# Fitting a helical minibinder to ribosome recycling factor

A tryptophan sits in a loop of ribosome recycling factor from Candidatus Jorgensenbacteria, offering a broad aromatic ring with an aspartate right beside it. Together with a neighbouring pair of tyrosines, it defines the site addressed here by a 73-residue minibinder.

The target sequence, possibly a single domain of the protein: MDEIYKRLSAQIDSVINTFHEELSGVRTNRPNAGMVDGIKVSYYDQMTPLKHLGSVSVVPPRELHVQVWDASAIPLVIKAIEASSLGLSVTADGNVIRLFLPELSGERREELVKHVKKIAEQYKIQIRHWRDEFNKEVQKNFDAGDIAEDARFRSREEIQKIIDAGNGKIEALLESKIAEVKE

The starting binder: SYRLRRLREAVEEAGPNPSPGEYERTAKELPKLVREMDRLVKRKKREGDDDGLEQDERDLKEMERIMFAFLAQ

Structure prediction before any mutation:
Amino acid sequence: MDEIYKRLSAQIDSVINTFHEELSGVRTNRPNAGMVDGIKVSYYDQMTPLKHLGSVSVVPPRELHVQVWDASAIPLVIKAIEASSLGLSVTADGNVIRLFLPELSGERREELVKHVKKIAEQYKIQIRHWRDEFNKEVQKNFDAGDIAEDARFRSREEIQKIIDAGNGKIEALLESKIAEVKE
Amino acid sequence: SYRLRRLREAVEEAGPNPSPGEYERTAKELPKLVREMDRLVKRKKREGDDDGLEQDERDLKEMERIMFAFLAQ
């Protein structure tokens, strides 16, 4: 019986971790270095990833800094960033290129809130699937005579407690992300 | 050439698994050496000086190759 609860908890934790990872990809007003990972610069006639040409760092509240190794690459890096679809404002300060995140509009924030709520519902559906799968396993054990009716009842209660805790974690992550989007 | 040798020495000094500080120091140095060689090749072409130019162009390409390999790690 304890093995069943351990397996269920592992599946629920996996769902929560995957949800958290998916939320990390949702753009907010907070900068992250991954935003520029897709930018390539024509440097000595090679399309070179930006991260090879300099060090990218986050400077709160809404800046990224790129310290460029080769000063002669600075105009090329700026051109590549301006050509990107990321909507970042760019200025040069010596060998450091400052990237500014514009604030999200109220309309865009509402769109993102709806989007993350939809994602959360998809993960709650997965949690419900695991509840149903593990309840089926308990029922099979009862039908086979491996557990008594009292044990079946207690197992369903323990499964529901694990499910409720998992859904609570989904809601907490969702609420935290919504607050981040509205900042 | 002298600049190619210096570039190879800089990479060798940093080692196969440089620390973040060693990587940064070398990542700043290699482009300077490549730029010096690039300036030499461009000057020779502009002035019509073809003495050693073909070898200098080969060395510049090799220096670029080594620099890009280092930056990509």
């Amino acid at each position: 019986m304890d093995e069943i609860y351990k397996r269920l908890s592992a599946q629920i934790d996996s769902v929560i971790n995957t949800f958290h990872e998916e939320l990390s990809g949702v753009r907010t007003n907070r900068p992250n270095a991954g935003m520029v990972d897709g930018i390539k610069v024509s440097y000595y006639d090679q399309m070179t990833p930006l991260k090879h040409l300099g060090s990218v760092s986050v400077v709160p509240p809404r800046e990224l800094h790129v310290q460029v190794w080769d000063a002669s690459a600075i105009p090329l890096v700026i051109k590549a960033i301006e050509a990107s679809s990321l909507g970042l404002s760019v200025t040069a300060d010596g060998n450091v290129i400052r990237l500014f995140l514009p604030e999200l509009s109220g309309e865009r924030r509402e769109e993102l809130v709806k989007h993350v709520k939809k994602i959360a519902e998809q993960y709650k559906i997965q949690i419900r699937h695991w509840r149903d799968e593990f309840n089926k396993e308990v029922q099979k054990n009862f039908d086979a005579g491996d557990i008594a009716e009292d044990a079946r009842f207690r197992s369903r209660e323990e499964i529901q407690k694990i499910i409720d805790a998992g859904n609570g974690k989904i809601e907490a992550l969702l609420e935290s992300k919504i607050a981040e989007v509205k900042e | 050439s002298y600049r190619l040798r210096r570039l190879r020495e800089a990479v060798e000094e940093a080692g196969p698994n440089p620390s973040p500080g060693e990587y940064e120091r070398t990542a700043k140095e290699l482009p300077k050496l490549v730029r010096e060689m690039d300036r030499l090749v461009k000057r020779k072409k502009r002035e019509g000086d073809d003495d050693g130019l073909e070898q200098d162009e080969r060395d510049l390409k090799e220096m670029e190759r080594i620099m890009f390999a280092f930056l990509a790690q």

All structures and binding effects here are model predictions, and experiments might tell a different story.

In the starting complex, Y23, E24, A27 and K28 of the binder's second helix surrounded the target's tryptophan, W69. Further along that helix, P31 and R35 met target D70, and V34 touched target Y44. The third helix brought E64, M67 and F68 to the target's Y43 and Y44 region. Each mutant was built on the best design so far and compared with it.

## A27L/L71H

A27L/L71H scored far below the starting design. Binder A27, in helix 2, had rested against target W69, while L71, in helix 3, had grazed target H52 and W69. The mutant could not be placed reliably on the target. Leucine may have crowded the tryptophan, or histidine may have been too polar, but the two effects could not be separated.

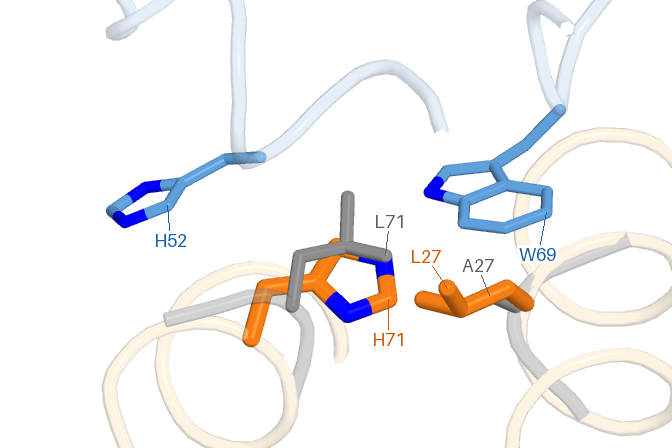
A27L/L71H overlaid on the earlier pose near target H52 and W69, with old side chains gray, new ones orange and target residues blue. Dashes in these pictures mark polar contacts in a single prediction; the text counts only contacts that most of the models share.

## R35Y/D38M

With R35Y/D38M, the design underperformed badly in silico. In helix 2, R35 had formed a salt bridge with target D70, and D38 had no consistent partner. No dependable complex emerged for the mutant. Tyrosine cannot supply a positive charge to the aspartate, a plausible cost, though the methionine may also have contributed.

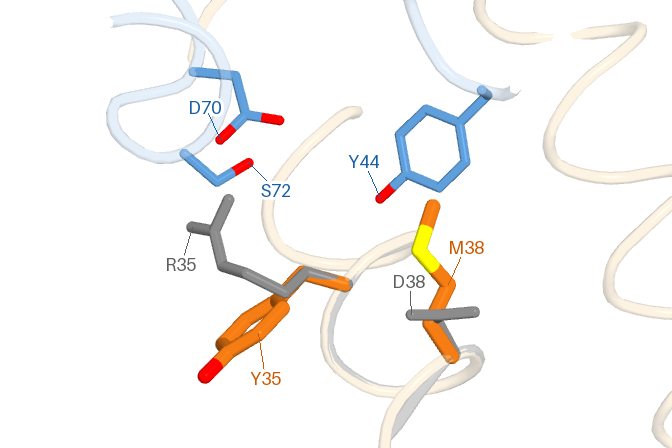
R35Y/D38M superimposed on the earlier pose, beside target Y44, D70 and S72.

## A72P

The A72P mutant was expected to be a much weaker binder. Binder A72, at the end of helix 3, had only brushed target H52, yet with proline the binding mode became uncertain. Proline lacks the backbone NH that helical hydrogen bonding needs, so it may have distorted this end of the helix.

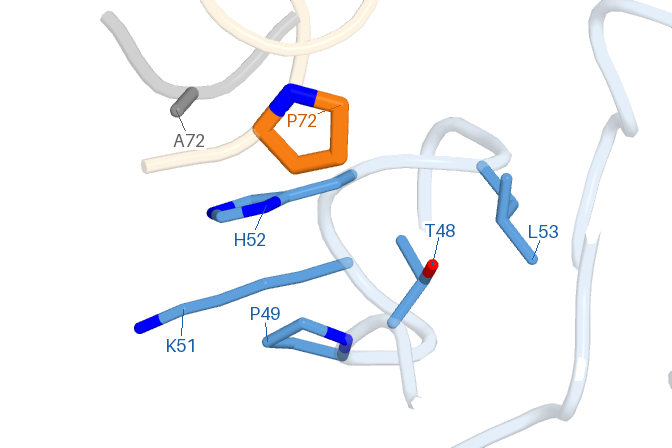
A72P overlaid on the earlier pose, near target T48, H52 and L53.

## P31N/V34L

P31N/V34L was far inferior by the score. In helix 2, P31 had lain against target D70 and V34 against target Y44, and the mutant had no convincing placement. Asparagine made one nonpolar contact polar while leucine enlarged the other, and either could have spoiled the fit.

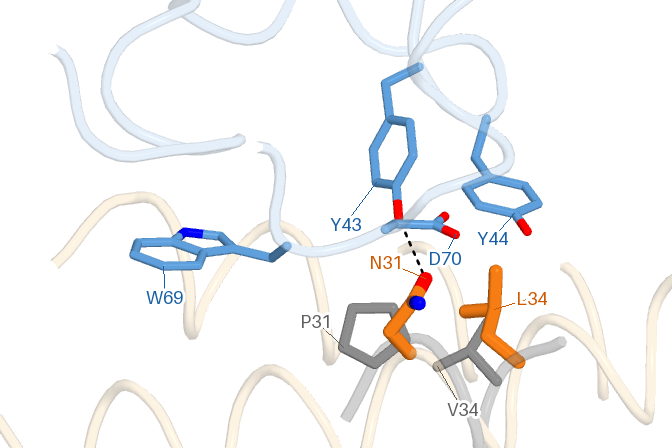
P31N/V34L with target Y43, Y44, W69 and D70.

## E24Q/K45R

E24Q/K45R scored about level with the starting design, which stayed in place. Binder Q24 leaned on target W69 just as E24 had, suggesting that this contact relied on the side chain's carbons more than on its charge. Binder position 45, further down helix 2, made no lasting target contact as either lysine or arginine.

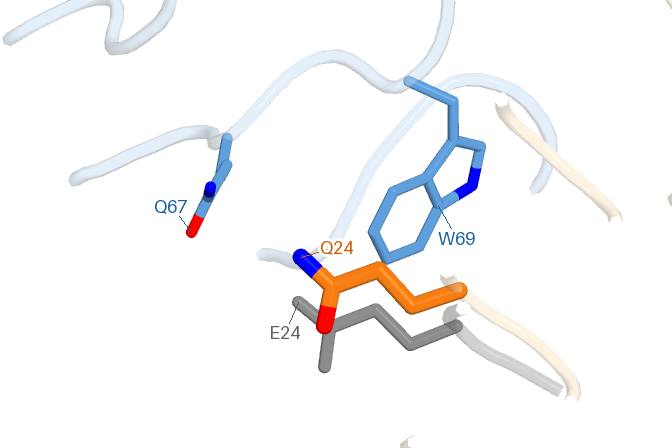
E24Q beside target Q67 and W69.

## Y2R/R35H

Y2R/R35H outperformed the starting design in silico. Binder position 2, in helix 1, stayed off the target before and after. At position 35, arginine's salt bridge to target D70 gave way to histidine hydrogen bonds with target Y44, D70 and S72, and the ring also nestled against Y44 and D70. A compact ring able to donate and accept hydrogen bonds seems suited to this polar patch, although Y2R may have helped indirectly. Both substitutions were carried forward.

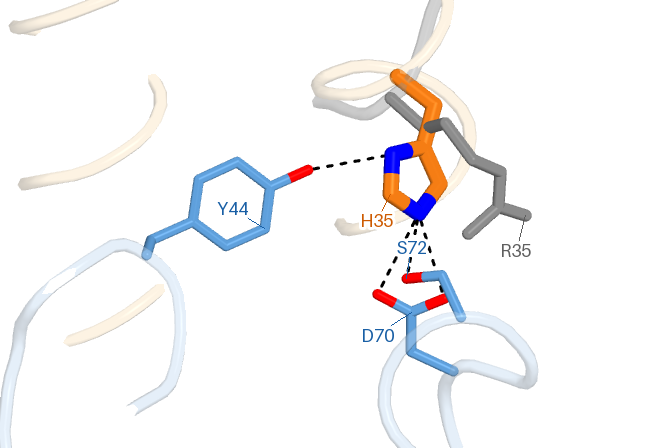
R35H among target Y44, D70 and S72.

## H35R/E64K

Combining H35R with E64K gave a mutant that scored far below the best design so far. Binder H35 had been hydrogen bonding to the target, and E64, in helix 3, had rested on target Y44. The mutant's position on the target was unresolved. Since the starting design accommodated R35, suspicion falls more on the charge reversal at 64, though that substitution was not tested alone.

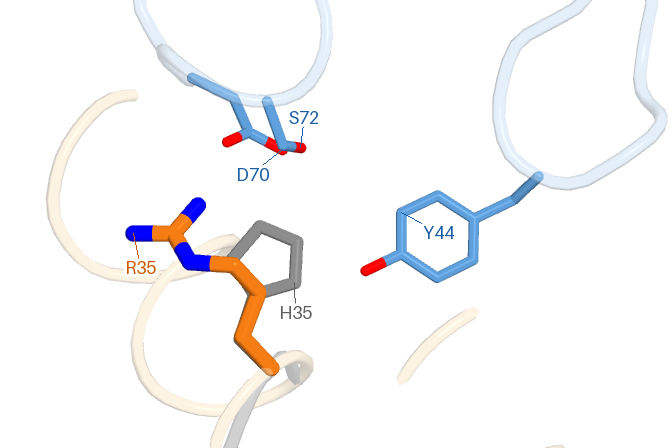
H35R superimposed on the earlier pose, near target Y44, D70 and S72.

## P31M

P31M underperformed the best design so far in silico. Proline had touched only target D70, whereas the longer methionine reached target Y43, L53 and W69 as well, and binder D38 gained a contact with target Y44. However, binder H35 lost its hydrogen bonds to Y44 and D70 and no longer lay against Y44. The added nonpolar contact apparently did not make up for disturbing the histidine one turn away.

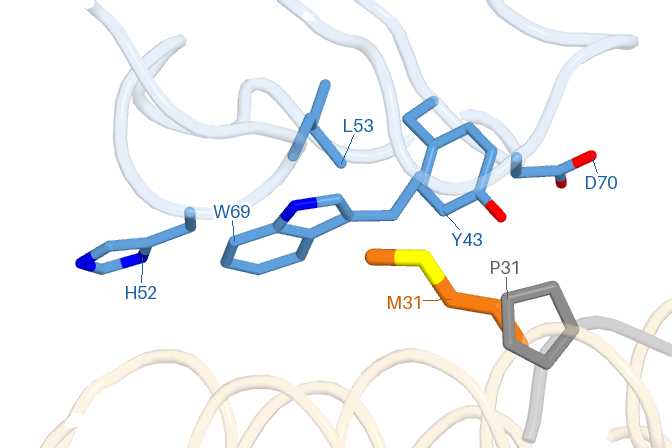
P31M with target Y43, H52, L53, W69 and D70.

## P31K

Lysine at the same position, P31K, was expected to make a far weaker binder. Proline's contact with target D70 was not replaced by any trustworthy arrangement. Although a lysine beside an aspartate looks appealing, a long side chain here may point toward target Y43, L53 and W69, where burying a charge would be costly.

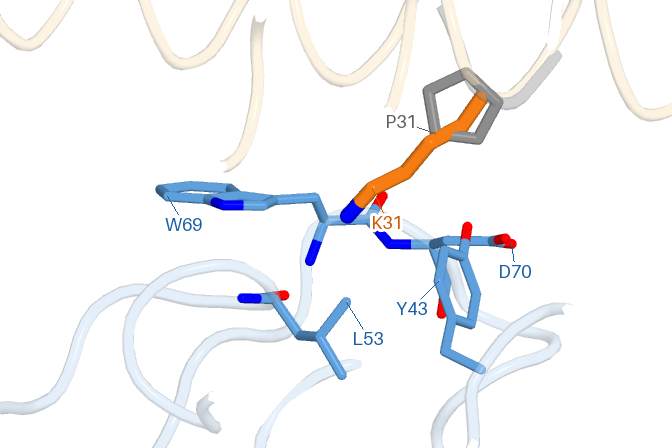
P31K overlaid on the earlier pose, near target Y43, L53, W69 and D70.

## K28Y/L71V

By the score, K28Y/L71V was greatly inferior to the best design so far. Binder K28 had lain along target W69, and L71 had lightly touched target H52 and W69. The mutant lacked a credible docked structure. A rigid tyrosine might not follow the tryptophan as flexible lysine can, and valine is shorter than leucine and less comfortable in a helix. Either could be responsible.

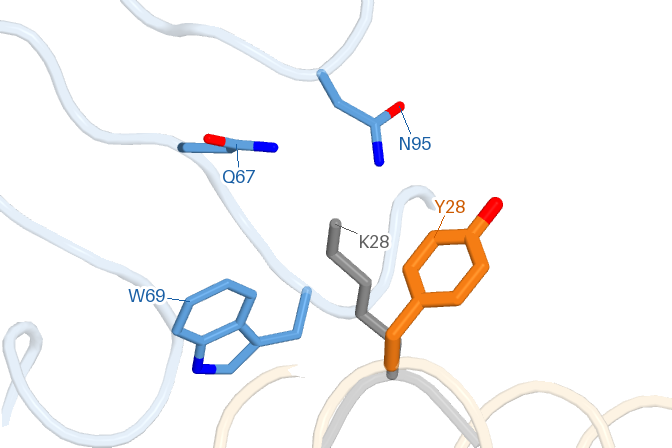
K28Y near target Q67, W69 and N95.

## E64Q

E64Q scored above the best design so far and took its place. Binder position 64 rested against target Y44 as both glutamate and glutamine, so the contacts do not explain the gain. One possibility is that a neutral amide, keeping nearly the same shape, is easier to shield from water beside an aromatic ring than a carboxylate.

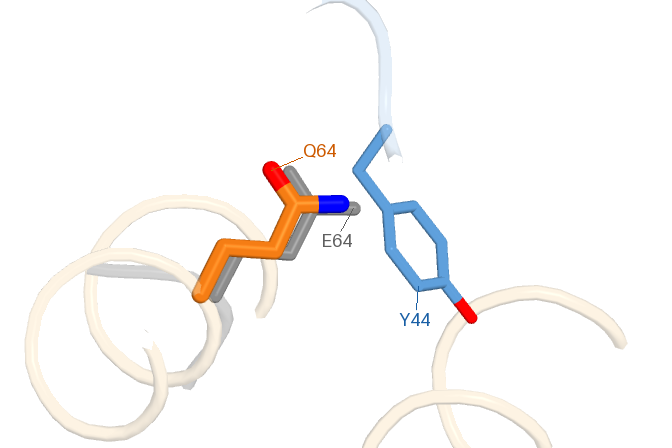
E64Q against target Y44.

## E24K

The E24K mutant was expected to bind about as well as the best design so far, and it was not kept. Like glutamate, the binder's lysine lay against target W69, and it added a hydrogen bond to target Q67. Neither that bond nor the reversed charge brought a net benefit, perhaps because water competes well for polar groups here.

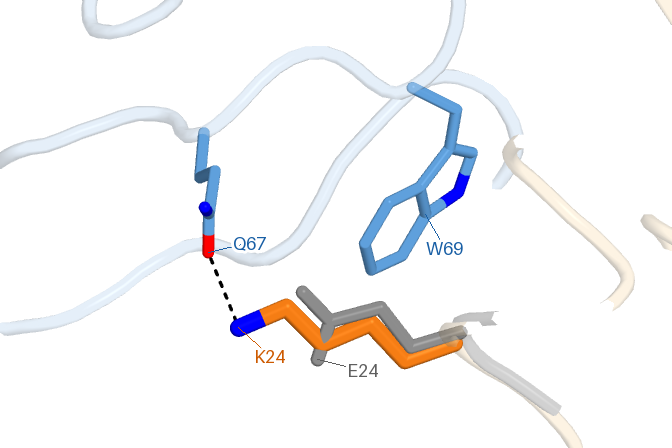
E24K with target Q67 and W69.

## L71Q

L71Q underperformed by a wide margin in silico. Binder L71 had made only glancing contact with target H52 and W69, but with glutamine no reliable complex was obtained. This single substitution showed that the position mattered more than its contacts implied, possibly because leucine provided a nonpolar surface between the target and the binder's own helices.

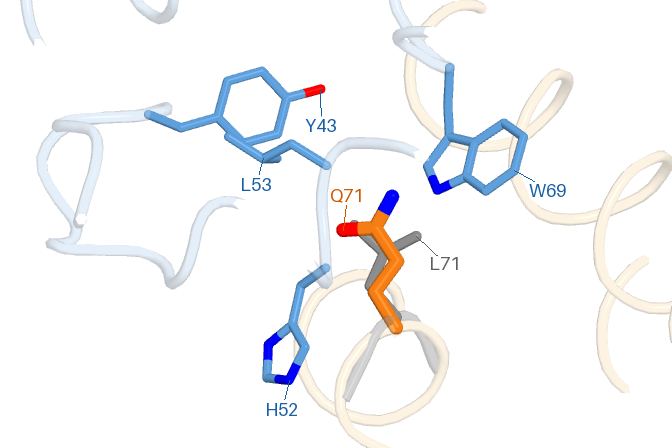
L71Q superimposed on the earlier pose, near target Y43, H52, L53 and W69.

## L71S

L71S scored far below the best design so far. Small, polar serine replaced the leucine next to target H52 and W69, and the binder's placement again became uncertain. With both a long and a short polar residue faring poorly, the loss of leucine's hydrophobic bulk is the likeliest common cause.

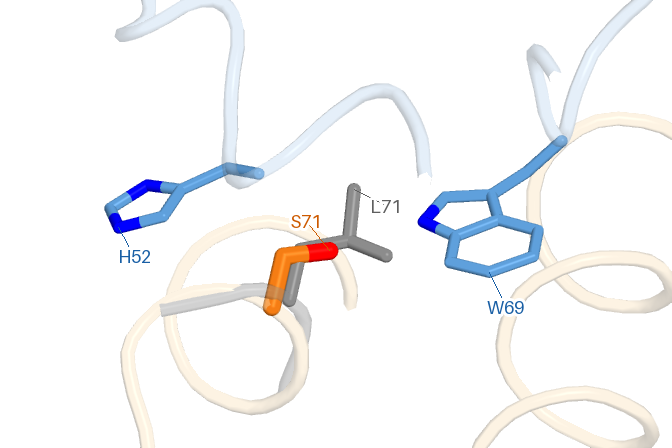
L71S overlaid on the earlier pose, beside target H52 and W69.

## P31M/H35R

P31M/H35R was expected to be a stronger binder than the best design so far, and both substitutions were kept. In the parent, which now carried Q64, binder H35 only skimmed target Y44. Arginine restored the salt bridge to target D70, while M31 extended beyond proline's contact with D70 to target Y43, L53 and W69.

Elsewhere on the binder, E24 gained a hydrogen bond to target S55, D38 settled against target Y44 and L71 against target H52, while M67 lost touch with Y44. P31M had lowered the score when H35 and E64 were present, so its effect seems to depend on context. Flexible arginine may accommodate the methionine better than histidine did, but Q64 could also have played a part.

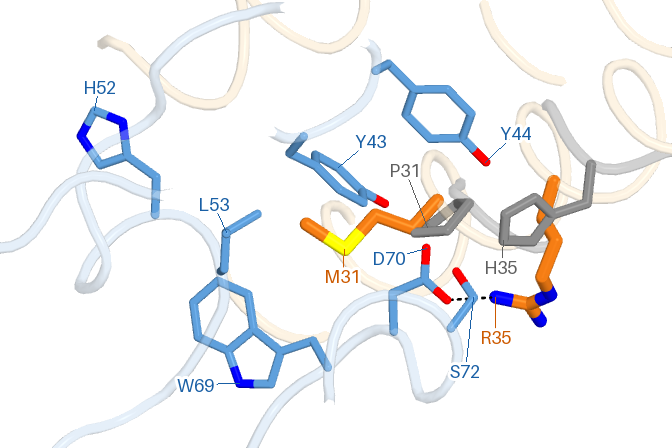
P31M/H35R with target Y43, Y44, L53, W69 and D70.

## Q55E

Q55E left the score essentially unchanged and was not adopted. Binder position 55, in helix 3, had no persistent target contact with either side chain, so the added negative charge presumably had little to act on.

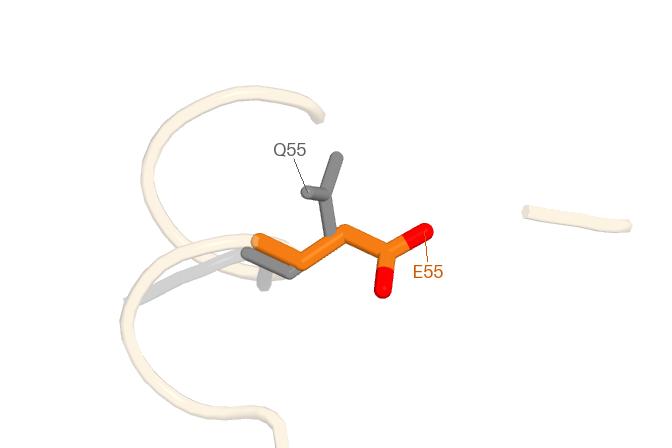
Q55E, with no target residue close enough to be drawn.

## E24R

E24R was inferior by the score to the best design so far. The binder's arginine still lay against target W69, but glutamate's hydrogen bond to target S55 was gone. That loss may explain why this substitution cost something when glutamine and lysine had not, since those were tried before the bond appeared.

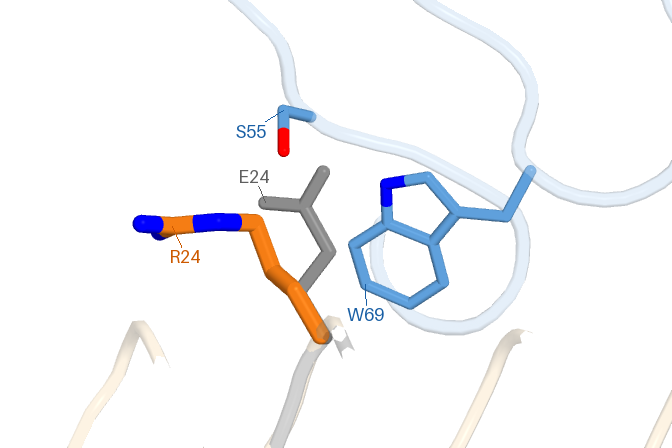
E24R near target S55 and W69.

## Y23W/F68L

The Y23W/F68L mutant scored below the best design so far. In helix 2, W23 kept tyrosine's contact with target W69 and added target H52. In helix 3, F68 had spanned target Y43, Y44, Q46 and T48, whereas the smaller leucine reached only Y44 and Q46.

Binder M67 gained contact with target Y44 and L71 with Y43, but the E24 bond to S55 disappeared, as did the contacts of A27 with W69 and M31 with Y43. A larger ring at one spot and a smaller side chain at another may have shifted the whole binder, and neither can be blamed alone.

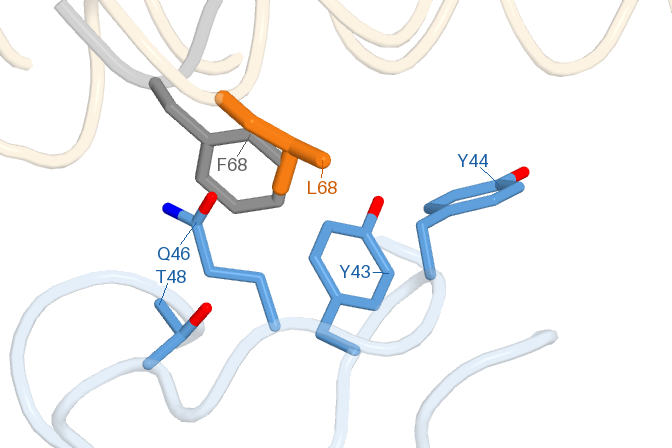
F68L with target Y43, Y44, Q46 and T48.

## The resulting design

The best design overall came from the P31M/H35R mutant. It differed from the start by Y2R/P31M/E64Q, with position 35 back at arginine. It scored far above the starting design, and its interface was predicted with confidence.

Its sequence: SRRLRRLREAVEEAGPNPSPGEYERTAKELMKLVREMDRLVKRKKREGDDDGLEQDERDLKEMQRIMFAFLAQ

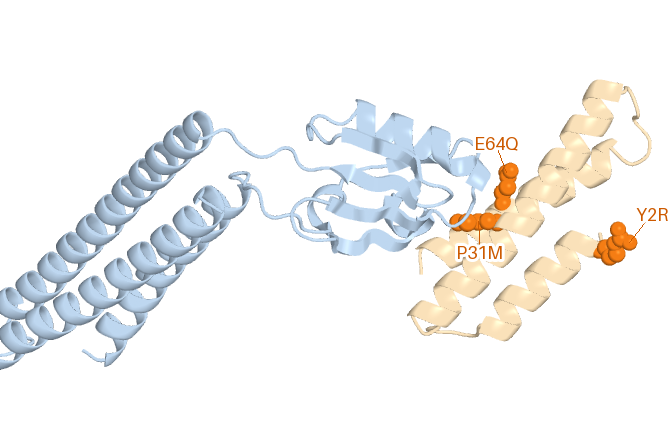
The whole final complex, with the target pale blue, the binder pale orange and side chains that differ from the start as orange spheres.

## What this target wants from a binder

The predictions favor enclosing target W69 with binder Y23, E24, A27 and K28: an aromatic ring, a small residue and long side chains whose carbons can lie along the tryptophan. Position 24 tolerated some variation, but glutamate was preferred over arginine once it could reach target S55.

Binder positions 31 and 35 are best chosen together. The favored pair was a flexible, nonpolar methionine reaching target Y43, L53 and W69, with an arginine bridging to target D70. Histidine at 35 did well alongside proline at 31, but less well alongside methionine.

Around the target's tyrosines, the predictions favor neutral glutamine at binder position 64 and the broad ring of F68, supported by V34, D38 and M67. Leucine should stay at 71, next to target H52, since every mutant that replaced it scored far lower.

The clearest things to avoid are lysine at 31, polar residues at 71 and proline at 72. Bulkier residues at 23, 27, 28 or 34, tyrosine at 35, lysine at 64 and leucine at 68 also deserve caution, although each was tried only alongside another substitution.